# Swaps in a nanobody directed at a DUF1476 domain-containing protein

A phenylalanine on a helix of the target, a DUF1476 domain-containing protein, marks the binding site, with acidic residues and a partly hydrophobic loop close by. The binder is a 117-residue nanobody, numbered sequentially along its chain. All structures and binding outcomes here are computational predictions, and none comes from an assay.

Target sequence: MTTFDKREEGFEAKFAHDEELHFMCLARRNKLLAAWASGLMEQAGSPAESYAESLLVPDYLGKADDRLVLKVVADLKAKGIERSPQDVLGQMRDLLAKAITDIEAGR

Starting binder sequence: EVQLVESGGGLVQPGGSLTLSCAASGFTFSSFFMAWYRQAPGKKRELVAYIALGGSTIYMKSVKGRFTISRDNAKNSVYLQMNSLRAEDTAVYYCAAFDYRSGQYYWGQGTLVTVSS

Backbone model:
Amino acid sequence: MTTFDKREEGFEAKFAHDEELHFMCLARRNKLLAAWASGLMEQAGSPAESYAESLLVPDYLGKADDRLVLKVVADLKAKGIERSPQDVLGQMRDLLAKAITDIEAGR
Amino acid sequence: EVQLVESGGGLVQPGGSLTLSCAASGFTFSSFFMAWYRQAPGKKRELVAYIALGGSTIYMKSVKGRFTISRDNAKNSVYLQMNSLRAEDTAVYYCAAFDYRSGQYYWGQGTLVTVSS
């Protein structure tokens, strides 16, 4: 188990009995991920909002990290931006940690 | 057997209102996220809104401020209040139940909403 795997395992255990809070953290993480990707794609305003909506559908909010990684990699590649699945997964884990901190702080 | 039955669709003028209802059976309703999707002719089915177990809601930008999703766990029902309807809201509206842990969706048959003068 890697450090990233341990971090994800800890998140799952922490929120195993509070599915609403687990959902809120993943939704926040996906919103942050969309903002990061939009920054790389040099989009803002309505295009960035539409992209964020595309990552907030339920398909990307459960045990969906593999699907989400592949979607973001493909979306970036369609804009000529190369990121490995490992790069995107790392970003997702860092942003999840930020999402948890924000929600625990009432933000 | 999982069943989702939508009702409340119909013809309405622009600026009008409708309330859609979805009655659910065959699963533990309070354990599922509930959602409304819609599909206009020739378009992909798109999320409209969803409501999580504890009542947290998410709305797509095109409907935010005009539509309200709610759920009644005692009646195994989810609702979509649609106000200030526009022609672009014309679509078949589908109720969906989503098992957050497994990723499994269950779908209703849909109810048609037509917004036209």
């Amino acid at each position: 188990m890697t450090t990233f795997d341990k971090r994800e395992e800890g998140f799952e255990a922490k929120f195993a009995h509070d599915e609403e809070l687990h959902f809120m953290c993943l939704a926040r993480r996906n919103k942050l991920l969309a903002a990061w990707a939009s920054g790389l794609m040099e989009q803002a305003g309505s295009p960035a909002e539409s992209y964020a909506e595309s990552l907030l559908v339920p398909d990307y909010l459960g045990k969906a990290d593999d699907r989400l990684v592949l979607k973001v990699v493909a979306d970036l590649k369609a804009k000529g931006i190369e990121r490995s699945p490992q790069d995107v997964l790392g970003q997702m884990r860092d942003l999840l940690a930020k999402a948890i901190t924000d929600i625990e702080a009432g933000r | 057997e999982v069943q989702l039955v939508e009702s409340g669709g119909g013809l309405v003028q622009p600026g009008g209102s409708l309330t859609l209802s979805c009655a659910a059976s065959g699963f533990t309703f309070s354990s599922f996220f509930m959602a409304w999707y819609r599909q206009a002719p020739g378009k992909k089915r798109e999320l409209v809104a969803y409501i999580a177990l504890g009542g947290s809601t998410i709305y797509m930008k095109s409907v935010k401020g005009r539509f309200t999703i709610s759920r009644d766990n005692a009646k195994n029902s989810v609702y979509l209040q649609m106000n200030s309807l526009r022609a672009e809201d014309t679509a078949v509206y589908y109720c969906a139940a989503f098992d957050y842990r497994s990723g499994q969706y269950y779908w209703g048959q849909g109810t048609l909403v037509t917004v036209s003068s």

Initially, binder F33, Y50, A52 and Y100 surround target F23, while CDR2 hydrogen-bonds to target E20. Each round alters the working design, the best binder so far.

## L to S at position 53, I to W at position 58

With S53 and W58, predicted binding is severely impaired. Binder L53 originally rests against target E19, and I58 grazes target F23 and A27. The variant cannot be placed reliably, so lost packing and crowding are only possible explanations.

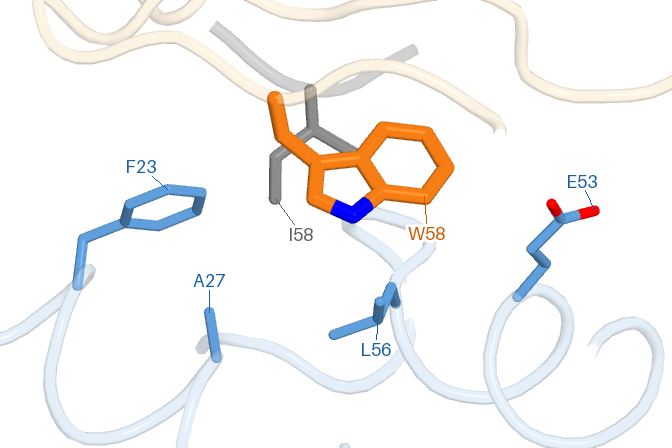
I to W at position 58 near target F23, A27 and L56, with the old side chain gray, the new one orange and target residues blue. Here and below, any dashes link polar atoms that lie close in one sampled model; the text counts only contacts that most of the models share.

## F to L at position 33, G to M at position 55

These swaps are expected to lower affinity sharply. They remove a ring that meets target F23 and add bulk beside target E20. Either could disturb the fit, but no dependable complex emerges.

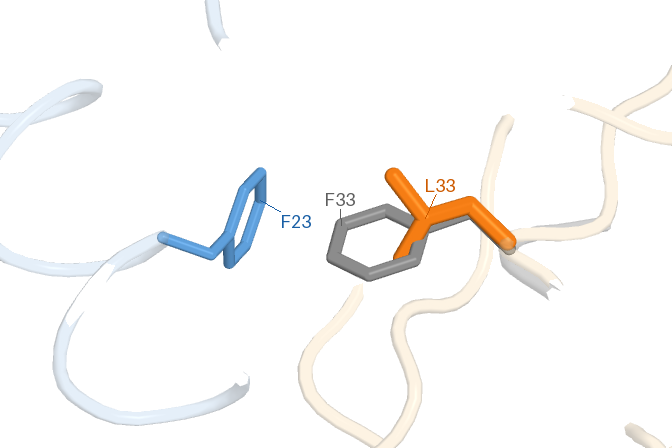
F to L at position 33 beside target F23, overlaid on the earlier pose.

## S to V at position 56, R to K at position 101

The computed outcome is a more stable complex. Binder V56 gives up serine's side-chain hydrogen bond to target E20, keeps the backbone one, and lies against E20, F23 and M24. Binder K101 preserves the salt bridge to target E19. Added nonpolar contact may help, though neither swap is tested alone. Both enter the working design.

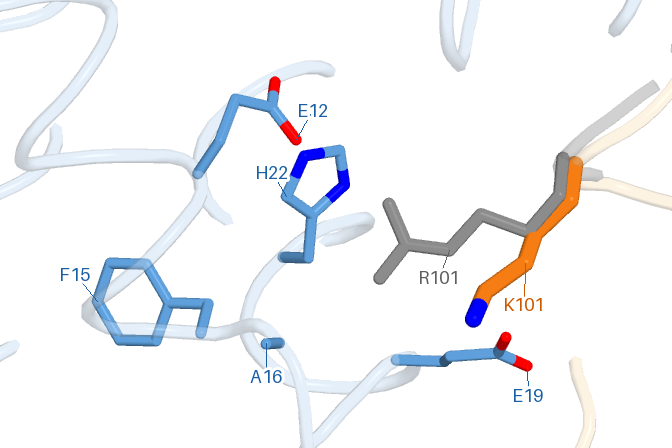
R to K at position 101 near target E12, E19 and H22.

## Y to M at position 50, A to I at position 52

If M50 and I52 are introduced, predicted binding is far weaker, with no credible pose. Methionine cannot reproduce the hydrogen bond from binder Y50 to the target L56 backbone, and branched isoleucine may fit poorly where alanine meets target F23.

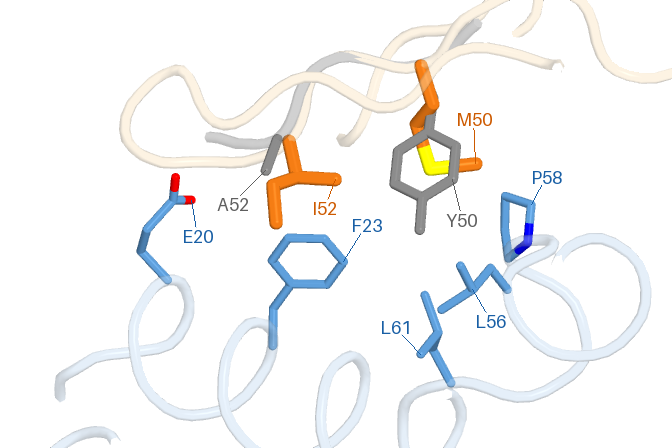
Y to M at position 50 and A to I at position 52, overlaid on the earlier pose near target F23 and L56.

## Y to I at position 50, V to T at position 56

This pair is expected to leave affinity about the same and is not kept. Binder I50 retains target P58 but loses F23 and the L56 hydrogen bond. Binder T56 trades contact with target M24 for another hydrogen bond to E20, and binder I58 settles against target F23. These gains may offset the losses.

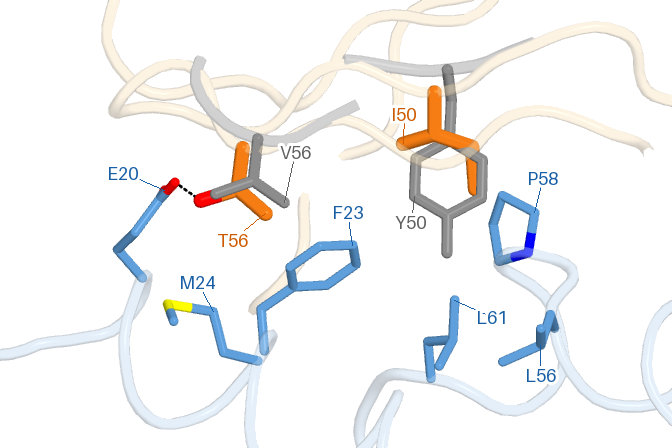
Y to I at position 50 and V to T at position 56 among target E20, F23 and P58.

## Y to V at position 50, I to M at position 58

The modelled complex is strongly destabilized, and its geometry is uncertain. Valine removes the ring lying on target F23 and P58, while methionine replaces a marginal contact with F23. Binder I58 may matter more once Y50 is gone.

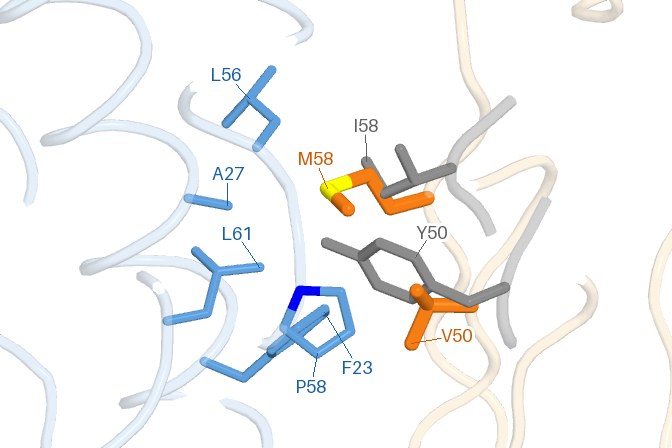
Y to V at position 50 and I to M at position 58 near target F23, A27 and P58.

## G to R at position 54, K to R at position 101

With both arginines, predicted binding improves. Binder R54 keeps the backbone hydrogen bond to target E20, packs against it, and adds a salt bridge to D18. Binder R101 pairs with target E12 as well as E19, hydrogen-bonds to the F15 backbone and contacts H22. Arginine's broad positive group plausibly suits this acidic patch, and both swaps are carried forward.

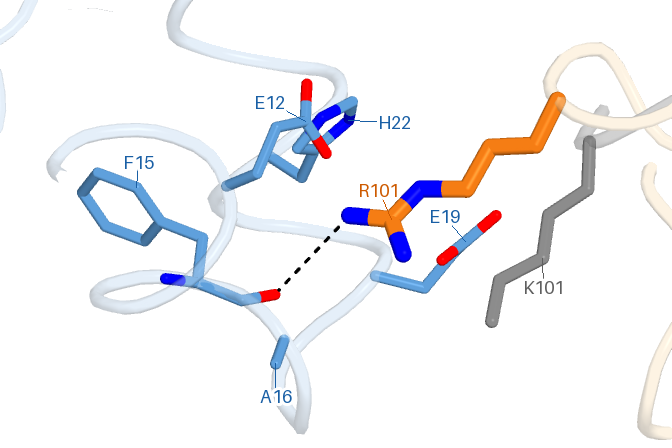
K to R at position 101 near target E12, F15, E19 and H22.

## A to Y at position 52, V to Y at position 56

The two tyrosines are expected to reduce affinity greatly. Binder A52 and V56 both sit against target F23, so two large rings may overfill the space. No trustworthy pose is available to check this.

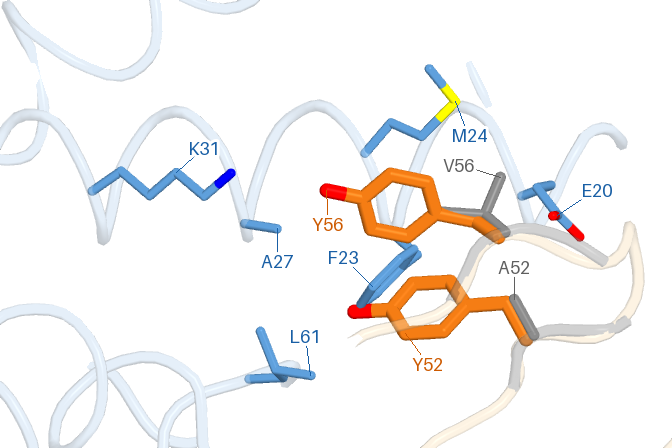
A to Y at position 52 and V to Y at position 56, overlaid on the earlier pose near target E20, F23 and M24.

## A to Q at position 52, L to Y at position 53

The predicted result is a much less stable complex with no well-defined arrangement. Glutamine brings a polar amide to a nonpolar contact with target F23, and tyrosine adds bulk near target E19. Either could be responsible.

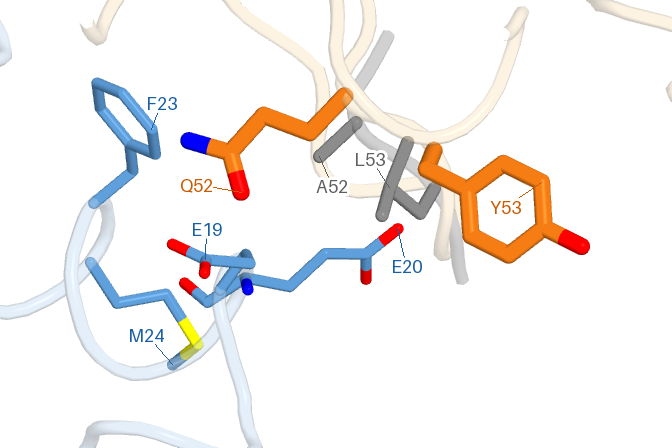
A to Q at position 52 and L to Y at position 53 near target E19, E20 and F23.

## S to G at position 102, Y to R at position 105

If G102 and R105 are introduced, predicted binding hardly changes. Position 102 has no lasting target contact in either form. Binder R105 replaces a glancing contact with target P58 and D59 with a salt bridge to D59, while binder L53 loses its packing against target E19. Neither swap is kept.

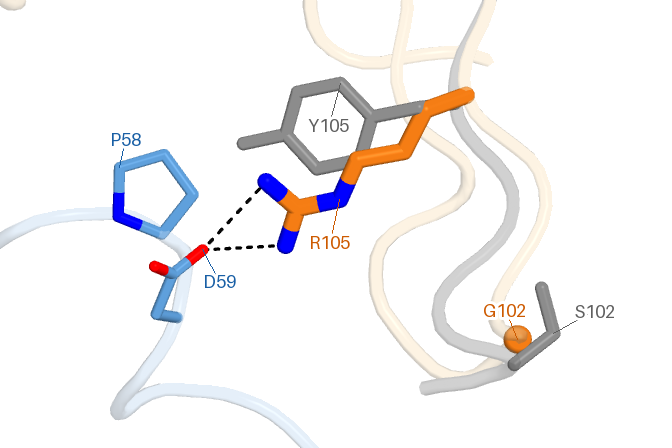
Y to R at position 105 and S to G at position 102, with target P58 and D59.

## A to M at position 52, V to Y at position 56

These swaps are expected to raise affinity, and both join the working design. Where alanine reaches only target F23, binder M52 spans E20, F23 and M24. Binder Y56 keeps target E20 and M24 but leaves F23. Nearby, binder F33 gains target L61, and binder Y50 exchanges target F23 for V57.

The earlier double-tyrosine variant differs only at position 52, so the predictions clearly prefer methionine to tyrosine there, perhaps because its flexible chain follows the helix surface.

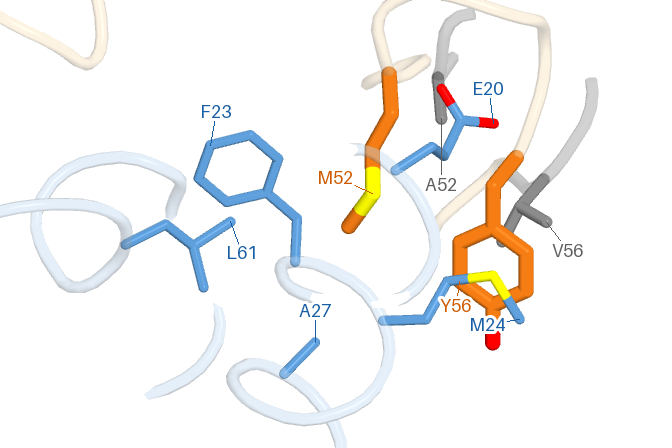
A to M at position 52 and V to Y at position 56 beside target E20, F23 and M24.

## F to W at position 33, Y to I at position 56

With W33 and I56, predicted binding falls steeply. Binder W33 adds target P58 to its contacts with F23 and L61, and binder I56 still touches target E20 and M24. However, binder positions 55 and 56 both lose their backbone hydrogen bonds to E20, suggesting that extra packing cannot make up for an unseated CDR2.

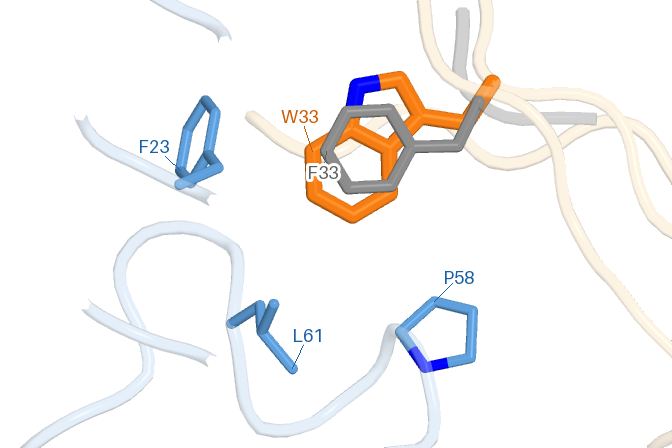
F to W at position 33 among target F23, P58 and L61.

## L to N at position 53, Y to L at position 100

This round destabilizes the modelled complex. Binder N53 loses the backbone hydrogen bond to target E20. Binder L100 keeps target F23 and gains L61, but lacks tyrosine's hydrogen bond to E19. The lost polar contacts may explain the decline.

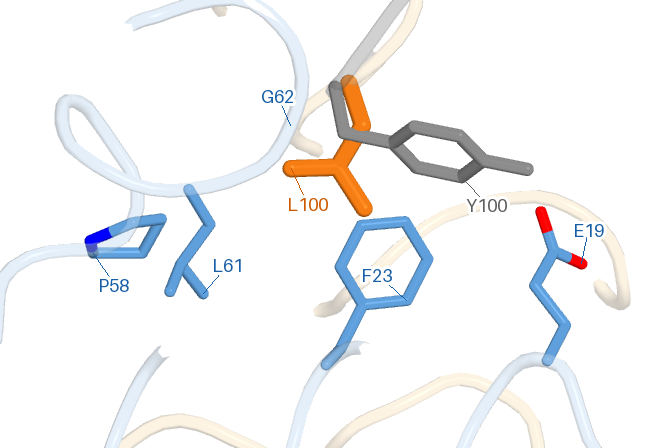
Y to L at position 100 near target E19, F23 and L61.

## M to T at position 52, R to Y at position 54

This pair is expected to lower affinity. Binder T52 gains a hydrogen bond to target E20 but no longer reaches M24, and binder Y54 forfeits the salt bridge to target D18. Contacts with target V57 and L61 also recede. Both reach and charge may contribute.

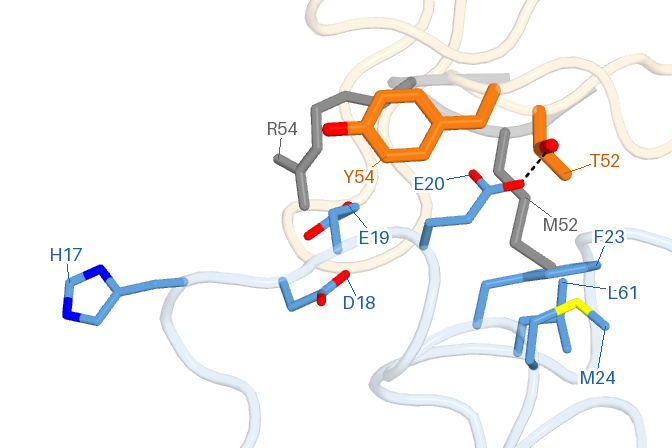
M to T at position 52 and R to Y at position 54 near target D18, E20 and M24.

## M to A at position 52, Y to G at position 56

If both side chains are trimmed, predicted binding is greatly impaired. Both positions still contact target E20, but neither reaches F23 or M24, and binder Y50 loses its hydrogen bond to target L56. Other binder residues gain contact with F23, apparently too little to compensate.

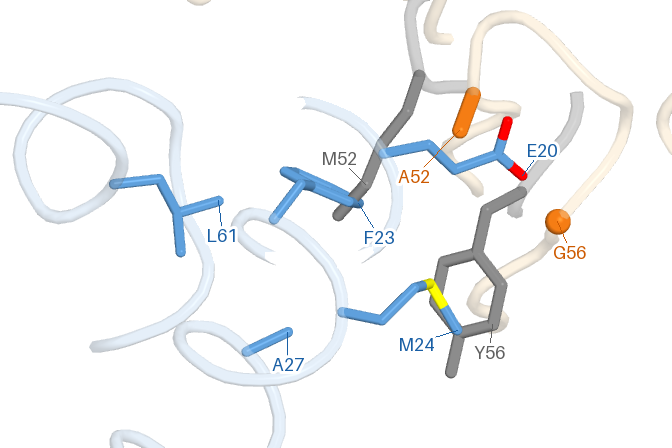
M to A at position 52 and Y to G at position 56 beside target E20, F23 and M24.

## Y to F at position 50, I to L at position 58

The computed complex is far less stable and has no reliable pose. Binder F50 lacks the hydroxyl that bonds to target L56, and L58 reshapes a side chain that only brushes target A27. An earlier round tolerates losing that bond, so the contacts do not readily explain so large a drop.

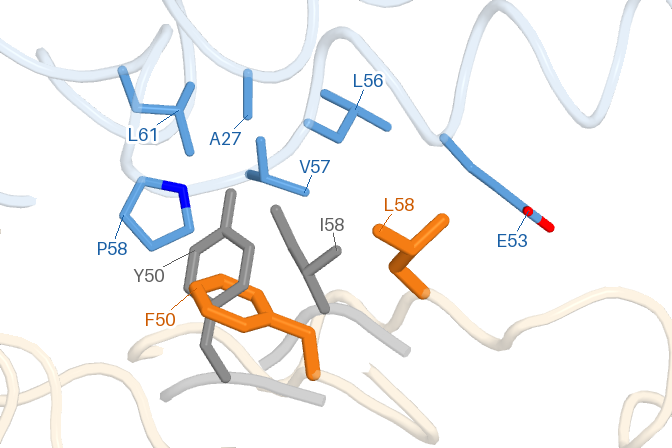
Y to F at position 50 and I to L at position 58 near target A27, L56 and P58.

## F to R at position 33, Y to R at position 100

These arginines are expected to weaken affinity drastically. Binder F33 and Y100 both lie against target F23, where burying charge is probably costly despite the acidic surroundings. The variant's placement is unresolved.

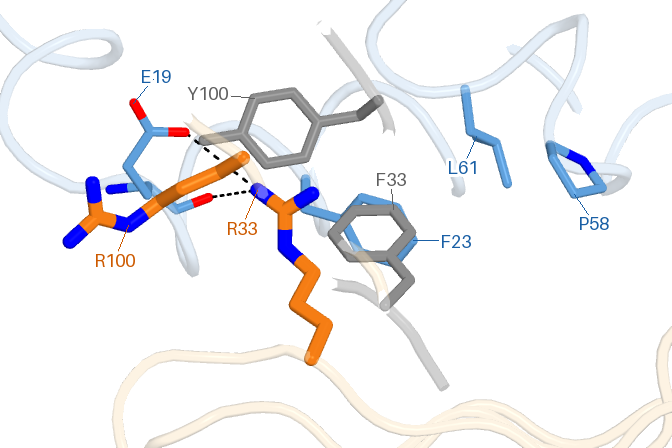
F to R at position 33 and Y to R at position 100 near target E19, F23 and L61.

## F to V at position 33, Y to V at position 50

With both valines, predicted binding is impaired. Binder V33 keeps target F23 but loses L61. Binder V50 holds only target P58, losing V57, L61 and the L56 hydrogen bond. The shorter side chains appear to leave the target loop poorly covered.

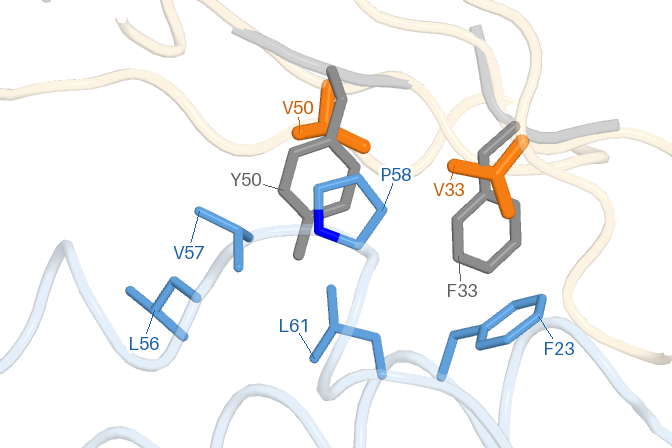
F to V at position 33 and Y to V at position 50 among target F23, V57, P58 and L61.

## The final design and what the target favors

The best design differs from the start by A to M at position 52, G to R at position 54 and S to Y at position 56, with position 101 back at arginine. Its predicted binding is far better, and its interface is modelled with confidence.

Final binder sequence: EVQLVESGGGLVQPGGSLTLSCAASGFTFSSFFMAWYRQAPGKKRELVAYIMLRGYTIYMKSVKGRFTISRDNAKNSVYLQMNSLRAEDTAVYYCAAFDYRSGQYYWGQGTLVTVSS

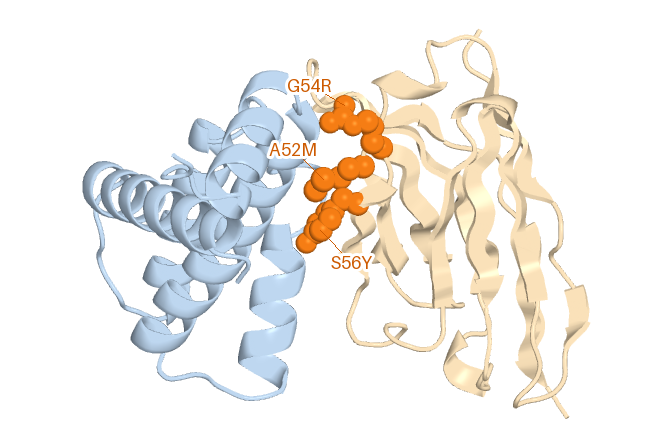
The final complex, with the target pale blue, the binder pale orange and side chains that differ from the start as orange spheres.

The predictions favor a binder that covers target F23, M24 and the V57 to L61 loop with uncharged, largely hydrophobic side chains. In the binder, that means flexible M52 alongside aromatic F33, Y50, Y56 and Y100. They also favor a backbone at binder positions 53 to 56 that hydrogen-bonds to target E20, and positive charge at the rim, where binder R54 meets target D18 and binder K61 meets target E49. An added salt bridge to target D59 comes with no clear gain.

The predictions disfavor charge against target F23, shrinking binder positions 52 and 56 together, tyrosine at 52, and changes that loosen CDR2 from target E20. Every variant replacing binder F33, L53 or I58 also fares worse, although paired swaps leave each residue's share uncertain.